Side-chain changes in a minibinder for an SRPBCC family protein

The target is an SRPBCC family protein from Lactobacillaceae, possibly a single domain of it. The site is a largely hydrophobic helical surface with neighboring loops, and the binder is a 66-residue miniprotein with two helices.

Target sequence: MSEILFQNHVLTRAPQQRLQTILSNPETLRLWDNEITQIAAVGNGVDITRQAPALNTHEHLTVTASANQVIYHSQDGNLAYQLTFTLSGVDNQTTLTETLTVPATAGNLVPLNLLAPIAKHAFAQKLAALVALAESDWEVSD

Starting binder: MEFRMTLEELDRILRELRELREEAERRYAGDRNNPYYRKKKRFLREIIKIIESKKKKAKKKKKKKQ

Co-folded model of the target and the binder:
């Protein structure tokens, strides 16, 4: 059984398609998750190593993507999770909702009401970096 | 748009995490090799370090404004 731990919402001038493209390629996480020290394609996903301290210093991540939704499925870390990005474009703006879902058993290690604000803040900082990346020109080739 | 935790909120969270660590230490005092306890201890250690780091950064910003 899974529980929604938190939602974060942001509004950005970046186009929905650009956000979808960035999010659906998990290797771009190195550009917007500054904890990552290594990310490598392994099997059907990526293996991620982060510098400690981190909620997951190691995890395996797979991605499910559609035009308006990208879902990260994390396993092999201290905290298994599903991170859902929902995208909606209106009036030259994109609304991005980030929803973290965890197994209810995560509450056995740390109460979910305590874990929620900790995780919400950590993921919100990464979400802000994603928005900055999406609003930049990083893909422009020399 | 940015989410920030206040020093007061960080102190409350840190206090609760440290109480959880102490409770786990008491509960498993006779069973320190329990794999559930070891996983919980490891997870709490990482989270406590994360919150301690955020608190240090918040204190530096407050001193810088003074």

All structures and binding outcomes here are computed, and none comes from an experiment. Each trial makes two changes to the parent sequence, meaning the best binder so far.

Do E to M at position 16 and L to W at position 44 leave binding better or worse than in the parent sequence?

Prediction: Far worse. In the parent, binder E16 rests against target L114 and binder L44 against target V110. The variant cannot be placed reliably, so its contacts are unknown. Tryptophan may be too bulky here, but either change could be responsible.

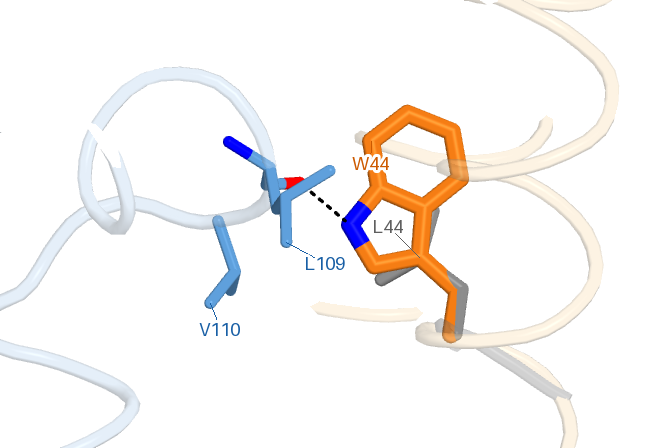
L to W at position 44 near target L109 and V110, with the old side chain gray, the new one orange and target residues blue. Dashes in these pictures mark polar contacts in a single prediction; the description keeps to bonds found in a majority of the models.

In deciding what to keep, should we expect E to L at position 16 with I to K at position 50 to weaken binding?

Prediction: Yes, severely. Again no dependable bound arrangement emerges. Binder I50 had covered target P53, A54 and L55, a nonpolar patch that probably suits a charged lysine poorly. Both trials so far also remove binder E16, which could matter in itself.

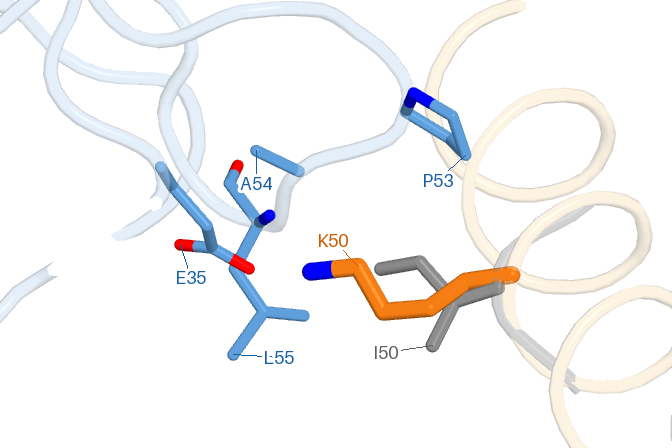
I to K at position 50, overlaid on the parent's pose, near target P53, A54 and L55.

Do L to V at position 20 and S to R at position 53 bring a gain in affinity?

Prediction: Yes, modelled affinity improves. On the first helix, the smaller valine keeps leucine's contact with target P111. On the second, arginine reaches target P53, whereas serine had no lasting partner. Binder K40 also gains a hydrogen bond to the backbone of target N108. The benefit cannot be assigned to either change alone, and both enter the parent sequence.

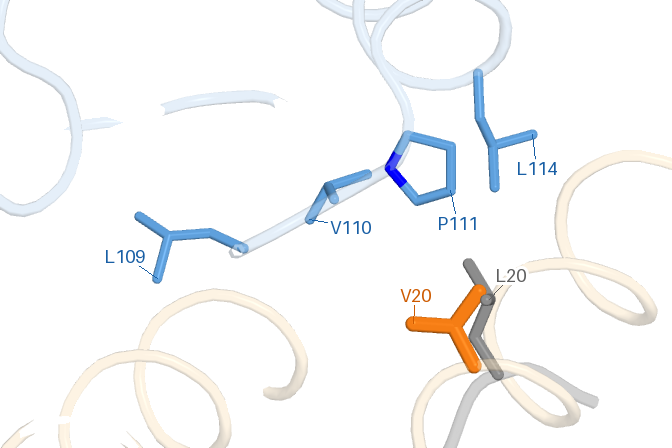
L to V at position 20 beside target P111 and L114.

Do Y to F at position 36 and F to V at position 43 strengthen binding?

Prediction: Yes, binding should be stronger. Without its hydroxyl, the ring at position 36 still lies against target N108 and L109. Valine at 43 keeps target N78 and V110 but gives up L55, L79, L109 and L115. Elsewhere some contacts lapse, while binder M5 and I13 pick up target P117, so the smaller residue may let the binder settle differently. Both changes are carried forward.

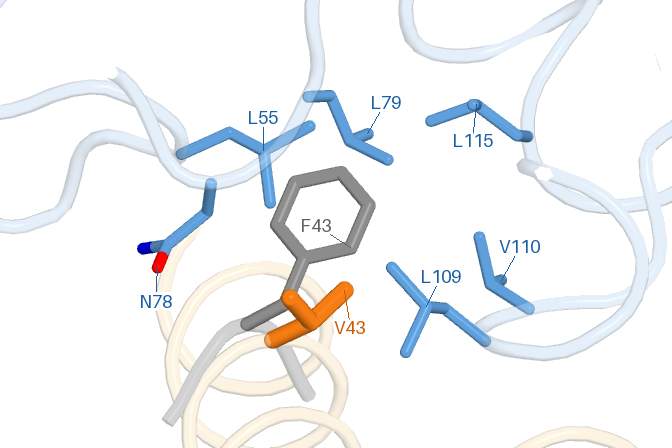
F to V at position 43 among target L55, N78, L79, L109, V110 and L115.

Should I prioritize L to F at position 10 with K to V at position 39?

Prediction: No, expected binding falls. Position 10 only grazes target I118 with either residue. Valine at 39 still touches target L109 but loses lysine's packing and backbone hydrogen bond with target N78, a plausible cause of the decline.

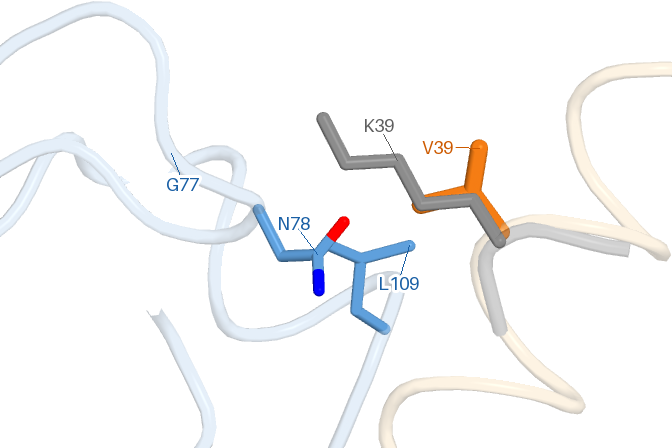
K to V at position 39 near target G77, N78 and L109.

Do L to V at position 7 and I to F at position 47 compromise recognition of the target?

Prediction: No, recognition looks unaffected, and the parent sequence stays. Position 7 has no stable contact before or after. Phenylalanine at 47 adds target L114 and I118 to isoleucine's partners, L55, V110 and L115, without an evident benefit.

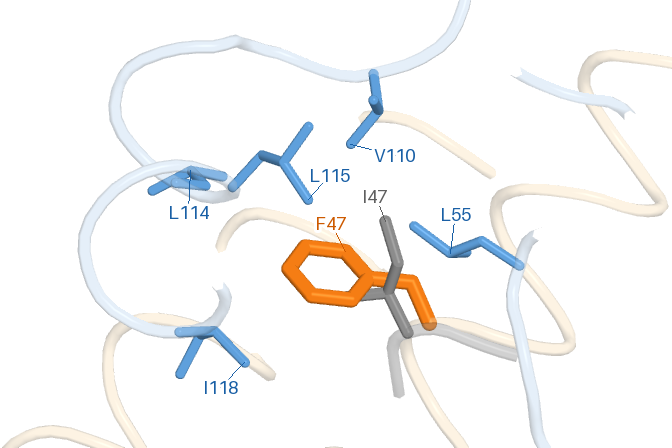
I to F at position 47 among target L55, V110, L114, L115 and I118.

Is binding better or worse with F to V at position 3 and K to E at position 39?

Prediction: Much worse. Valine at 3 keeps target K120 but trades A124 for H121. Glutamate at 39 reverses the charge and loses target N78, probably because it cannot donate the hydrogen bond that lysine supplied. Both changes may contribute.

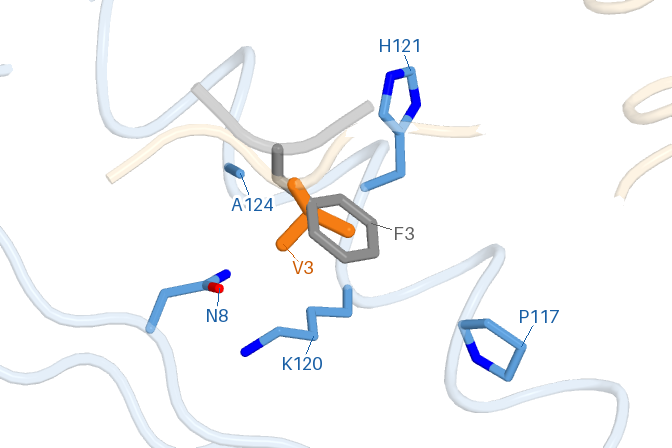
F to V at position 3 near target K120, H121 and A124.

Should a binder with I to F at position 47 and K to R at position 49 bind worse than the parent sequence?

Prediction: No, about the same, so it is not adopted. Phenylalanine again reaches target L114 and I118, this time leaving L55. Arginine at 49 preserves both lysine's charge and its contact with target P53.

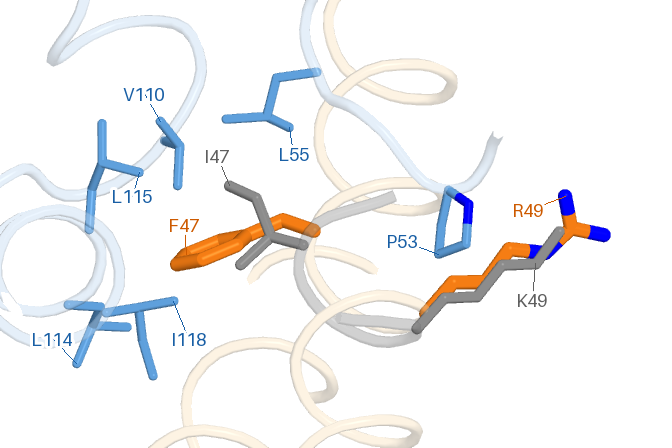
I to F at position 47 and K to R at position 49, with target P53, L55, L114 and I118.

Do M to F at position 5 and I to F at position 47 raise affinity?

Prediction: No, computed affinity is essentially unchanged. The ring at 5 meets target P117, I118 and H121, just as methionine does. The ring at 47 exchanges target L55 for L114 and I118. Both positions seem to accept a larger hydrophobic residue without profiting from it.

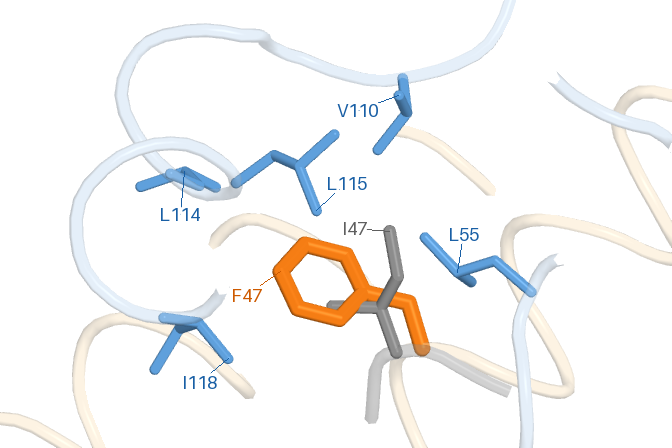
I to F at position 47 facing target L55, L114, L115 and I118.

Do R to P at position 4 and E to S at position 46 tighten binding?

Prediction: No, binding should stay about the same. Either residue at 4 only brushes target H121. Serine at 46 touches target L55 in place of P53 and A54. Glutamate's hydrogen bond to the target A54 backbone disappears, which suggests it is dispensable.

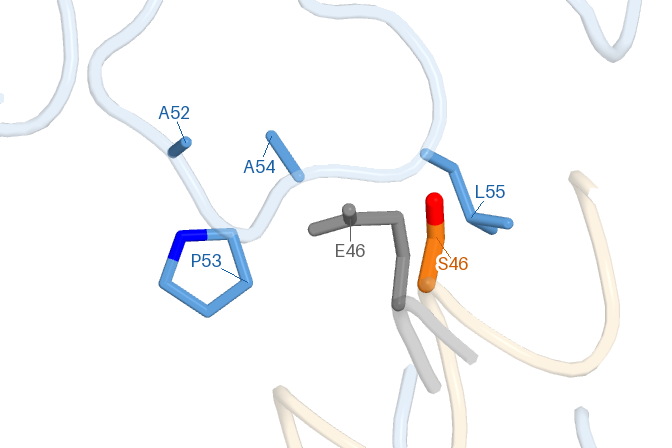
E to S at position 46 beside target P53, A54 and L55.

Does I to F at position 47 with K to D at position 62 deserve priority?

Prediction: Not particularly, as modelled binding holds level. Phenylalanine repeats its shift from target L55 toward L114 and I118. Position 62 makes no steady contact with either charge, which may explain why the reversal is tolerated.

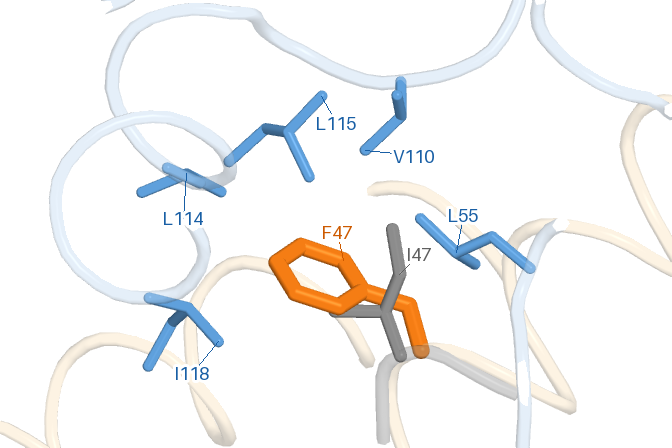
I to F at position 47 with target L55, V110, L114 and I118.

Is recognition compromised by K to R at position 39 and E to T at position 46?

Prediction: No, it is about equal. Arginine loses lysine's packing against target N78 but retains the hydrogen bond to its backbone, supporting the idea that a positively charged donor matters here. Threonine drops the bond to target A54 while lying against P53, A54 and L55.

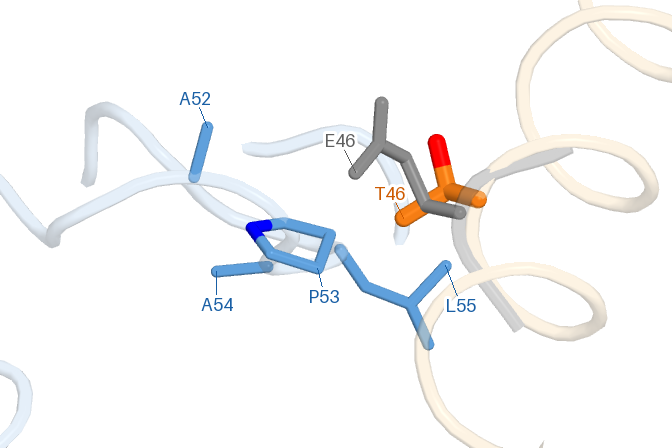
E to T at position 46 beside target P53, A54 and L55.

Do L to I at position 10 and V to I at position 20 make for better or worse binding?

Prediction: Worse. Position 10 loses its faint contact with target I118, while position 20 still meets target P111. Binder V43 and L44 both lose target V110. Extra bulk at 20 might disturb that packing, though the change at 10 could also be at fault.

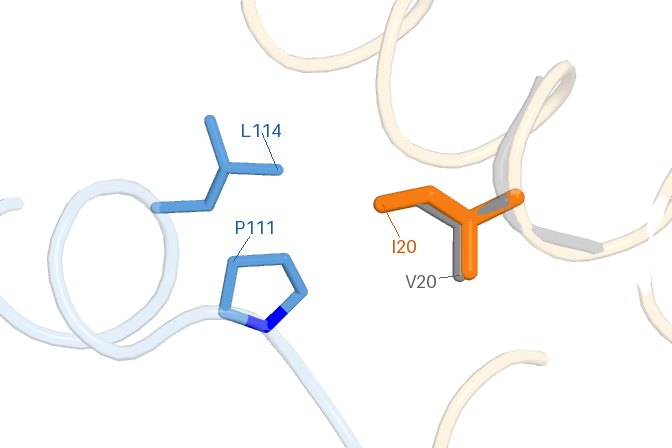
V to I at position 20 near target P111 and L114.

Would F to W at position 3 with E to R at position 46 bind less well than the parent sequence?

Prediction: No, about as well. Tryptophan keeps target K120 and loses A124, while its backbone forms a hydrogen bond to target H121. Arginine at 46 bonds to the backbone of target L55 instead of A54, so this loop appears to accept varied polar partners.

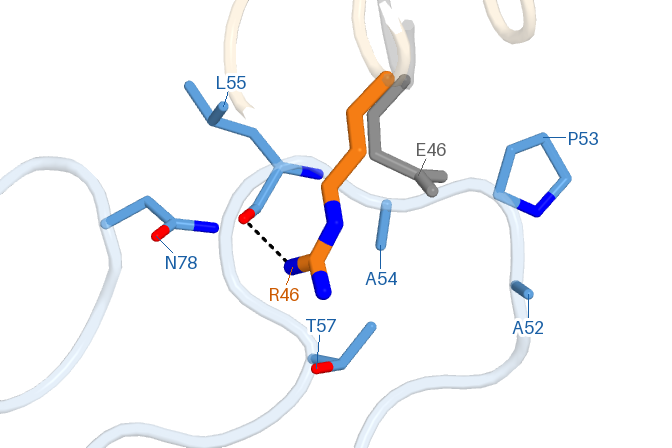
E to R at position 46 near target P53, A54, L55 and N78.

Is there an affinity gain from F to H at position 3 and L to A at position 44?

Prediction: No, predicted affinity drops sharply. Histidine forms a backbone hydrogen bond to target H121 but lacks phenylalanine's packing against target K120 and A124. Alanine no longer reaches target V110. Lost hydrophobic contact at either position could explain the drop.

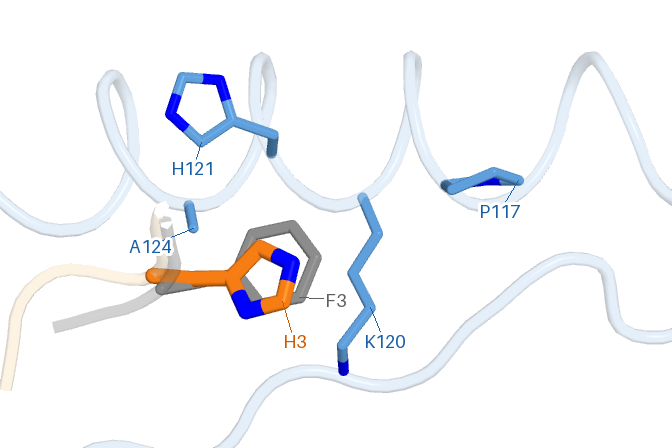
F to H at position 3 near target K120, H121 and A124.

Is binding strengthened by K to L at position 40 and E to A at position 46?

Prediction: No, it is expected to be far weaker, and the binder sits differently. Leucine only skims target L55 and V110, whereas lysine touched target L109 and bonded to the N108 backbone. Alanine keeps only target P53. Tolerance of other changes at 46 casts suspicion on position 40, though neither change is tested alone.

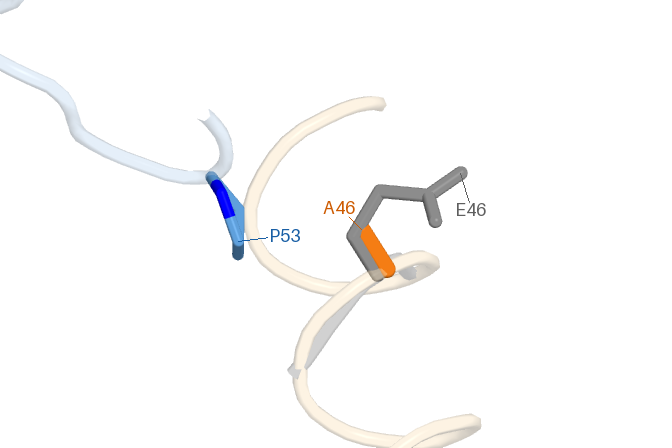
E to A at position 46 near target P53, with the parent overlaid on the new pose.

The best design overall comes from the fourth trial and is predicted to bind better than the start. It carries L to V at position 20, Y to F at position 36, F to V at position 43 and S to R at position 53.

Final binder: MEFRMTLEELDRILRELREVREEAERRYAGDRNNPFYRKKKRVLREIIKIIERKKKKAKKKKKKKQ

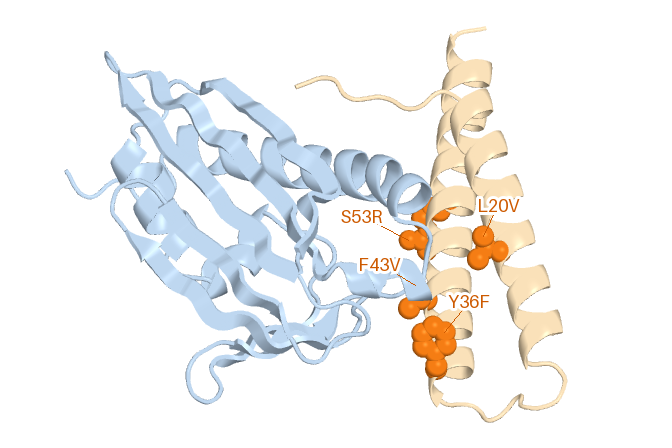
The final complex, with the target pale blue, the binder pale orange and side chains that differ from the start as orange spheres.

What does this target want from a binder? Because changes come in pairs, preferences at single positions are inferences. The predictions favor moderately sized hydrophobic residues at the center: binder V20 against target P111, and binder V43, L44 and I47 around target V110. Phenylalanine at 47 fits but adds no advantage. Toward the edges, they favor a large aromatic residue at 3, methionine or phenylalanine at 5, phenylalanine at 36 and arginine at 53. They also favor positively charged donors for the target's backbone, with lysine or arginine at 39 for target N78 and lysine at 40 for target N108. Position 46 accepts a range of polar side chains.

The predictions argue against valine or histidine at 3, anything larger than valine at 20, removing the donors at 39 and 40, much larger or smaller residues at 44, and lysine at 50. Binder L10 and E16 are best retained too, since every variant that alters them is predicted to bind worse.